Interviewer: The target is urease accessory protein UreD from Actinomycetes.

Target sequence: MTAHTLTTTPTRRPPGLYADVRDRPHSLRGTARITAIAEAGATRLSDLHGDGPLDPRRLRPRGAQARVCVVGAMNAPHNGDHLRIEVTVGPGADLRVTSATATVALPSPTPAPATLELFFSIAESARLHWLPKPLISAAGSDLHQETRIDLAPTARLLLSEHQILGRAHETTGRLTNRLTVQRCGRTLLDQRTAYGPGAPCWDGPAVLADYRTIGQLLLIDPTIQHPSEARLLDDDPARGHAVITPLPGPGRLLTAVAPDAAALRRHLYLGLENQTGESR

Starting binder: DDFRNRVILPDGTTLNIPDIDGRLAETPNYRVYYVRHAGTLLLQIFDRRPDPDDPDDPRWAAKLLIVPAEFAANPESDIVVDPRRGDIRTVR

The two are predicted to dock like this:
């Protein structure tokens, strides 16, 4: 069987004129890793590893808090991509992760959905602030996002989710999200949402109605007192709805729906001031 | 007695929602926080029932439902909710 050795074998390479087929993947796969450890009253990044379209970069620390910005992942994910970000915050470490730009879920000829997996492990007396730019679900995209968080008993978390369903004048793609938080081996929150084509009741009057932006802030902090009842964060109806509710543990959840990105940013800004205690 | 809305959950239990905010209503299968906003009734529901697709999975599935103003303003109609589907309708 020598035909393959003459034409194909390192195997089915097209001529250089049309670019190497291996350089035109139908789907991308990548895992970025960020590991923070406490050292001498500060936090050191013992692992800062990018992969494919994911490019975590060190920023100047602030006090004892290490800071990372994820860059270079502008247009990931496309349908068919499989991306993962793993964050480990070691005992006593303090880490903040942001992103440079919005993440835009985009269509591709590939029929399979994209997956984006965010796996966080936060140890004793450690803190993670996860505050990315928005996720935008573009028309024709199909994204499955899973966020899985494992918290030690004294771990602290501030997590923002910020979703925009469709670009301007555009219908949304399909966005499926699962957020799972375990603390001390027990589930503190297991939230599943689905929006866009094929999702049941996603745009009904009781869910999103005409709103196309959704935001959440999750604060887990066993060192502070949390409210026992729900309340409004922002009572201006022109900005949609924003509610803070307790959790079955040492935390609280802000949930917001808004008519546009500016209104949603206002809700999340007010929520950050409220949940962090950083007010004027 | 001093409630404004009657909400029926999928397990058939009924919540009488007073005309005040921030209260917790709790049943074996649900923990429900309610807030009134601009004529709507916001229900943050934690569904504690077993997931039928994964019966061993822990139960704190959060869902925010928005009872539209026209439903929330009508005390003569029951508000039937399905937090897993995100569905609201009235009956009476």
């Amino acid at each position: 069987m020598t035909a393959h050795t003459l034409t194909t074998t390192p195997t089915r390479r097209p001529p250089g004129l049309y670019a190497d087929v291996r350089d035109r993947p139908h789907s991308l796969r990548g895992t970025a890793r960020i590991t923070a450890i406490a050292e001498a009253g500060a936090t050191r990044l013992s692992d800062l590893h990018g992969d494919g379209p994911l490019d975590p970069r060190r920023l100047r620390p602030r006090g004892a808090q290490a800071r990372v910005c994820v860059v270079g992942a502008m247009n990931a994910p496309h349908n068919g991509d499989h991306l993962r970000i793993e964050v480990t915050v070691g005992p006593g470490a303090d880490l903040r992760v942001t992103s440079a730009t919005a993440t835009v879920a985009l269509p591709s000829p590939t029929p399979a959905p994209a997956t984006l997996e965010l796996f966080f492990s936060i140890a004793e007396s450690a803190r993670l602030h996860w505050l990315p730019k928005p996720l935008i679900s573009a028309a024709g995209s199909d994204l499955h996002q899973e966020t899985r968080i494992d918290l030690a008993p004294t771990a602290r978390l501030l997590l923002s989710e910020h979703q925009i369903l469709g670009r301007a004048h555009e219908t949304t793609g399909r966005l499926t999200n699962r957020l799972t938080v375990q603390r001390c081996g027990r589930t503190l929150l297991d939230q599943r949402t689905a929006y866009g084509p094929g999702a049941p009741c996603w745009d009904g009057p009781a869910v999103l109605a005409d709103y196309r932006t959704i935001g959440q802030l999750l604060l887990i902090d066993p060192t502070i007192q949390h409210p026992s009842e729900a309340r409004l964060l922002d009572d201006d109806p022109a900005r949609g709805h924003a509610v803070i509710t307790p959790l079955p543990g040492p935390g609280r959840l802000l949930t917001a729906v808004a008519p546009d990105a500016a209104a949603l940013r206002r809700h999340l800004y007010l929520g950050l001031e409220n949940q962090t205690g950083e007010s004027r | 007695d001093d409630f404004r809305n009657r909400v029926i959950l999928p397990d058939g239990t009924t919540l009488n929602i007073p005309d005040i905010d921030g209260r917790l209503a709790e049943t074996p299968n649900y923990r429900v926080y309610y807030v009134r906003h601009a004529g709507t009734l916001l229900l943050q529901i934690f569904d504690r029932r077993p997931d039928p697709d994964d019966p061993d999975d822990p139960r704190w599935a959060a869902k925010l439902l928005i009872v539209p103003a026209e439903f929330a303003a009508n005390p003569e109609s029951d508000i039937v909710v399905d937090p897993r589907r995100g569905d609201i309708r009235t009956v009476r």

Designer: All structures and binding effects here are computed predictions, not measurements.

Interviewer: Would Ala61Arg + Ile88Met in the binder be preferred over the starting design, our reference?

Designer: No, the reference is predicted to bind far better. Strand residue Ala61 only grazes target Asp190, while arginine rests against it, close to the like-charged target Arg192. Met88 keeps isoleucine's contact with target Ala206, but binder His37 stops packing against target His241. Neither substitution can be singled out.

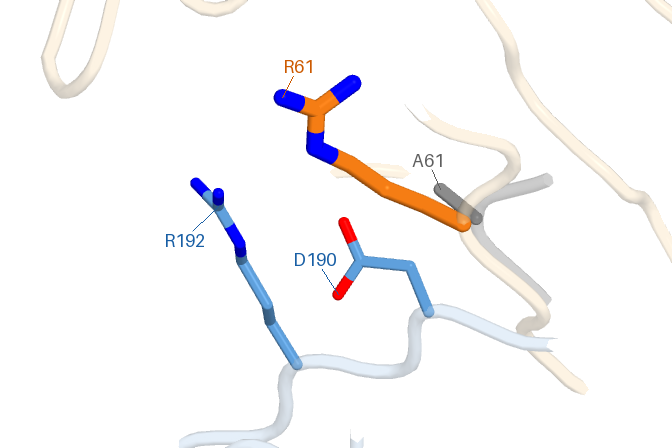
Ala61Arg beside target Asp190 and Arg192, with the old side chain gray, the new one orange and target residues blue. Dashes in these pictures mark polar contacts in a single prediction; the text goes by what most predictions agree on, which may be fewer bonds.

Interviewer: Is Leu42Ile + Leu64Tyr worse at binding than the reference?

Designer: Yes, it is predicted to be much worse, with no reliable binding arrangement. On neighboring binder strands, Leu42 meets target His241 and Val243, and Leu64 meets target Thr255. Altered branching or the added polar hydroxyl might disturb that packing.

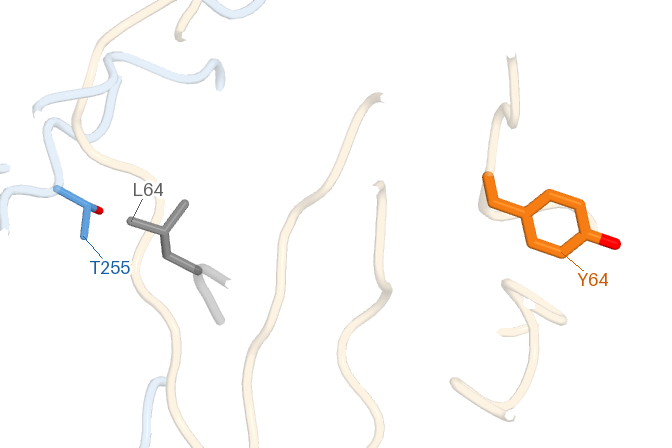
Leu64Tyr overlaid on the reference pose, beside target Thr255.

Interviewer: Could Ile66Leu give the binder a tighter hold?

Designer: No, the modelled hold is far looser, and the binder's placement becomes uncertain. Ile66 makes a backbone hydrogen bond with target Ala206 and packs against it and target His241. Leucine is the same size, so isoleucine's branching near the backbone, which suits strands, probably matters.

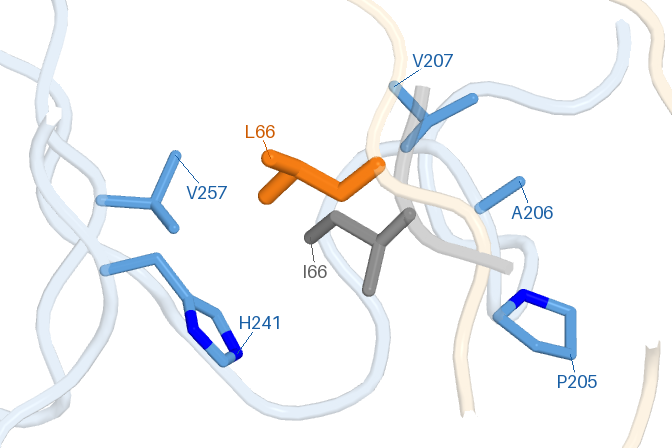
Ile66Leu with target Pro205, Ala206, Val207 and His241.

Interviewer: If Ile88Phe were the only difference, would binding remain the same?

Designer: No, predicted binding drops sharply, leaving no convincing complex. Strand residue Ile88 lies against Ala206 in a target loop, where a rigid aromatic ring may be too bulky.

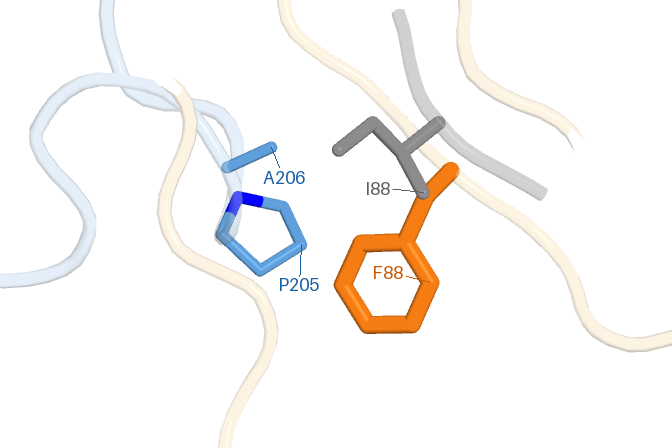
Ile88Phe near target Pro205 and Ala206.

Interviewer: In the model, does Ala25Arg + Leu64Phe tighten or loosen the complex?

Designer: It loosens the modelled complex greatly, and no dependable pose emerges. Ala25 sits in a strand without lasting target contact, while Leu64 touches target Thr255. Both side chains grow, and these contacts don't reveal which change matters.

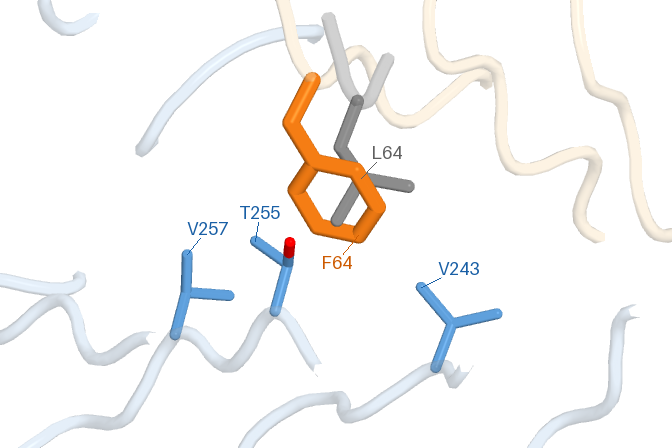
Leu64Phe with target Val243, Thr255 and Val257.

Interviewer: Would Asp21Arg + Ala62Glu be preferred over the reference?

Designer: No, the prediction strongly favors the reference, and the variant has no clear placement. Loop residue Asp21 just brushes target Glu229. Strand residue Ala62 lightly meets target Leu189, Asp190, Gln191 and Leu253. A larger, negative side chain might fit poorly there, but its effect isn't isolated.

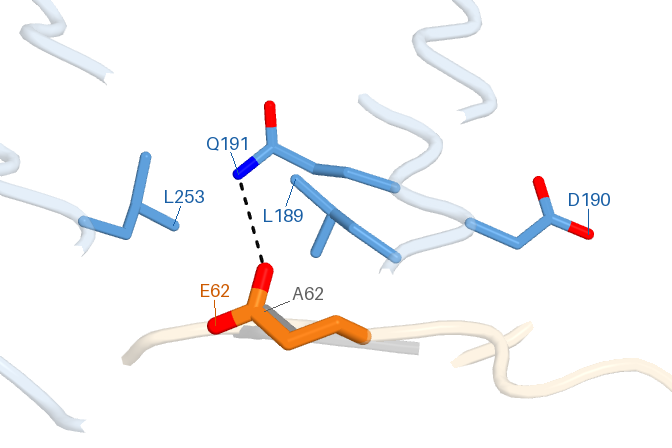
Ala62Glu among target Leu189, Asp190, Gln191 and Leu253.

Interviewer: Is Arg23Lys + Ile66Leu a worse binder than the reference?

Designer: Yes, far worse in the prediction, again without a trustworthy pose. Loop residue Arg23 hardly reaches target Glu229, and lysine keeps its charge. Ile66Leu, at the contact with target Ala206 and His241, is damaging alone and could account for the loss.

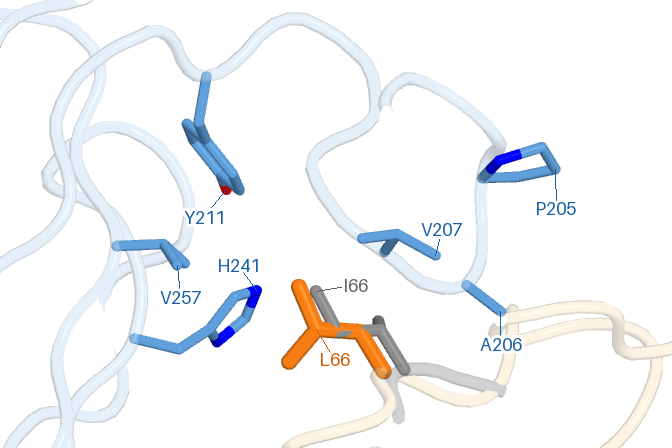
Ile66Leu with target Pro205, Ala206, Val207, Tyr211 and His241.

Interviewer: Could Gln44Arg + Lys63Glu tighten the hold?

Designer: Yes, the predicted hold is tighter, and this design becomes the reference. Strand residue Gln44 packs against target Thr245 and hydrogen-bonds to target Thr255. Arginine, longer and richer in donors, bonds to both threonines and the backbone of target Leu253, while packing against Thr245 and Leu253. Binder Leu64 also gains target Val243, and binder Asp87 gains target Cys201. Position 63 has no persistent target contact either way, so Arg44 is the likelier contributor, though the pair isn't separated.

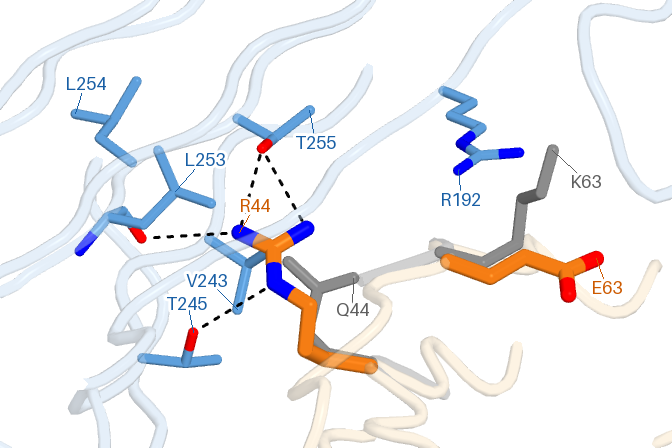
Gln44Arg + Lys63Glu with target Arg192, Thr245, Leu253 and Thr255.

Interviewer: With His37Ser + Leu42Asp, would binding remain the same?

Designer: No, computed binding falls steeply, and the pose is unresolved. Strand residue His37 packs against target Leu232, Asp235 and His241, hydrogen-bonding to His241 and the Asp235 backbone. Leu42 also leans on that target histidine. Serine may be too short to bridge these residues, and aspartate puts charge into a nonpolar contact. Either could hurt.

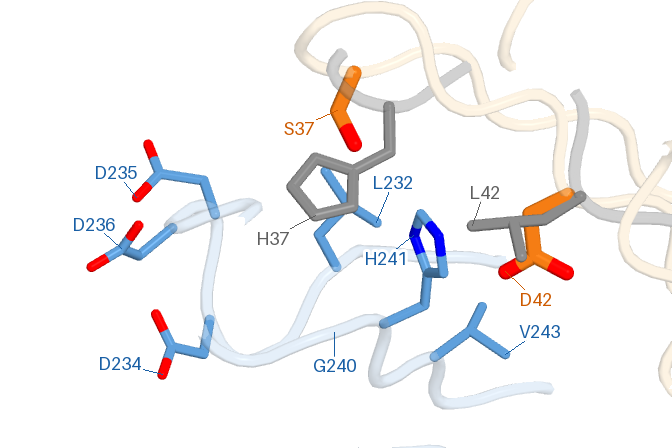
His37Ser + Leu42Asp overlaid on the reference pose, with target Leu232, Asp235, His241 and Val243.

Interviewer: Does His37Gln tighten or loosen the complex?

Designer: Neither; modelled binding is about the same, so the reference stays. Glutamine retains the contact with target Leu232 and the hydrogen bonds to target His241 and the Asp235 backbone, adding one to the Asp234 backbone. Packing against Asp235 and His241 goes, as does binder Ala38's contact with target Pro237. An amide of similar reach apparently substitutes for the ring.

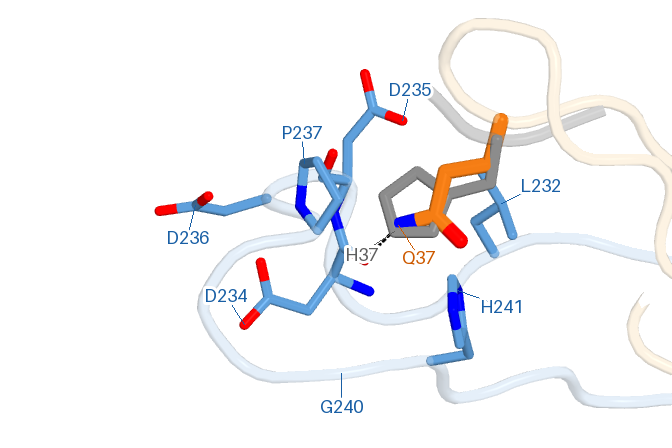
His37Gln with target Leu232, Asp234, Asp235 and His241.

Interviewer: Would Pro68Met be preferred for engaging the target?

Designer: No, the reference is expected to bind much better, and the variant finds no credible pose. Loop residue Pro68 rests on target Pro205. Proline restricts the backbone, so flexible methionine may lose both the loop's shape and that compact contact.

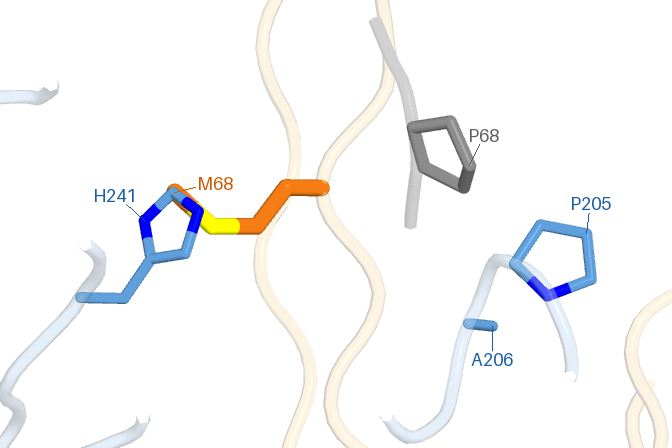
Pro68Met overlaid on the reference pose, near target Pro205, Ala206 and His241.

Interviewer: Is Thr40Ile + Asp57Val worse than the reference?

Designer: Yes, predicted binding is worse. Strand residue Thr40 packs against target His241, which isoleucine scarcely touches. Loop residue Asp57 contacts target Arg186 and hydrogen-bonds to the side chain and backbone of target Thr187; valine touches both residues without those bonds. Binder Leu42 gains target Leu232, but binder His37 loses its bond to target His241, and binder Asp87 leaves target Cys201. Lost polar contacts plausibly explain the decline, though the substitutions aren't separated.

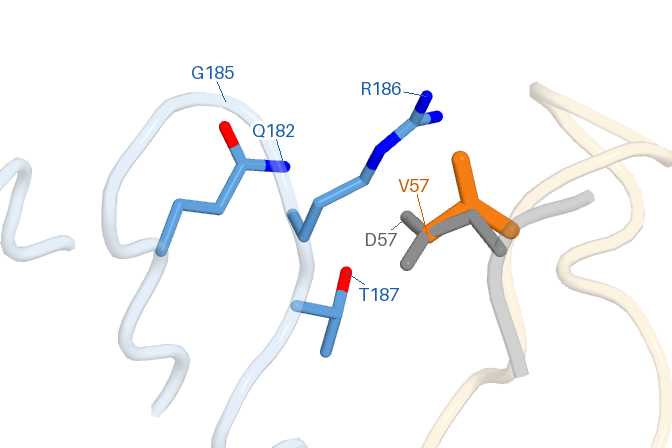
Asp57Val beside target Arg186 and Thr187.

Interviewer: Could Leu64Phe alone give a tighter hold?

Designer: Yes, the computed hold is tighter, making this the new reference. Phenylalanine touches the same target residues as leucine, Val243 and Thr255, and its broader ring may cover that strand surface more fully. The earlier loss with Ala25Arg could therefore reflect Arg25, or the absence of Arg44 and Glu63 from that design.

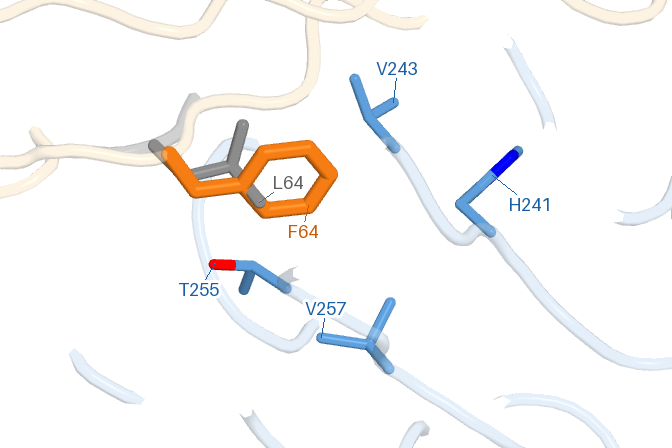
Leu64Phe with target His241, Val243, Thr255 and Val257.

Interviewer: If His37Gln + Ala61Arg were the only differences, would binding stay the same?

Designer: No, predicted binding increases, and both substitutions carry forward. Gln37 keeps histidine's packing against target Leu232 and hydrogen bond to target His241. It trades the backbone bond to target Asp235 for ones to Asp234 and Gly240, and gives up packing against Asp235, Pro237 and His241. Binder Ala38 also leaves target Pro237. Where Ala61 skims target Asp190, arginine packs against target Arg192 despite their like charges.

Arginines can stack, but these contacts don't clearly explain the gain. His37Gln is neutral on an earlier reference, and Ala61Arg fares poorly alongside Ile88Met, so context may matter.

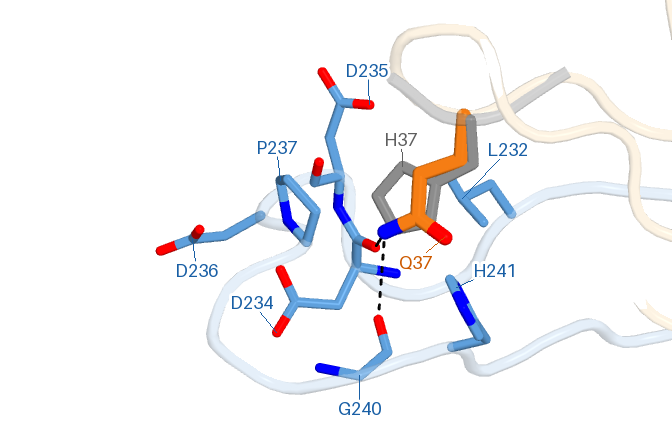
His37Gln with target Leu232, Asp234, Gly240 and His241.

Interviewer: In the model, does Arg59Lys + Asp87Glu tighten or loosen the complex?

Designer: Neither; predicted binding hardly changes, and the reference stands. Loop residue Arg59 only grazes target Thr187 and Asp190. Lysine packs against both but lies near the positive target Arg178 and Arg192. Glu87 keeps aspartate's contact with target Cys201, while binder Pro68 loses target Pro205. Small gains and losses may cancel.

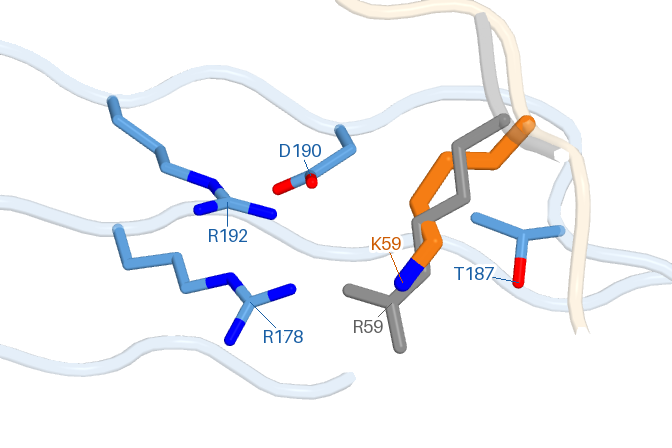
Arg59Lys with target Arg178, Thr187, Asp190 and Arg192.

Interviewer: Which design is best overall?

Designer: The one carrying His37Gln + Gln44Arg + Ala61Arg + Lys63Glu + Leu64Phe. It is predicted to bind far better than the start, with a confidently modelled interface.

Final binder: DDFRNRVILPDGTTLNIPDIDGRLAETPNYRVYYVRQAGTLLLRIFDRRPDPDDPDDPRWRAEFLIVPAEFAANPESDIVVDPRRGDIRTVR

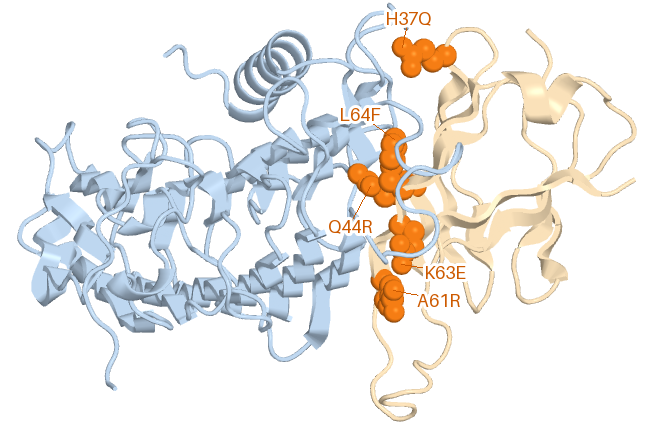
The final complex, with the target pale blue, the binder pale orange and side chains that differ from the start as orange spheres.

Interviewer: What does this target want from a binder?

Designer: The predictions favor broad hydrophobic packing with well-placed hydrogen bonds. Binder Tyr33, Val35, Leu42, Phe46 and Phe64 cover the target surface around Ala230, Leu232, Val243, Thr245, Leu247 and Thr255, with phenylalanine preferred over leucine at 64 in the later background. Position 44 appears to suit a long donor such as arginine, reaching target Thr245, Leu253 and Thr255. Position 37 takes histidine or glutamine to bond with target His241 and the nearby loop.

At the edges, binder Trp60 and Ala62 form backbone bonds with target Asp190, and binder Arg61 rests against target Arg192. Binder Ile66, Pro68 and Ile88 fit the target's Pro205 and Ala206 loop, and the predictions favor keeping them: leucine at 66, methionine at 68 and phenylalanine at 88 each carry a large penalty alone. With less certainty, because the evidence comes from paired substitutions, they also argue against acidic residues at 42 and 62, serine at 37, and nonpolar replacements at 40 and 57.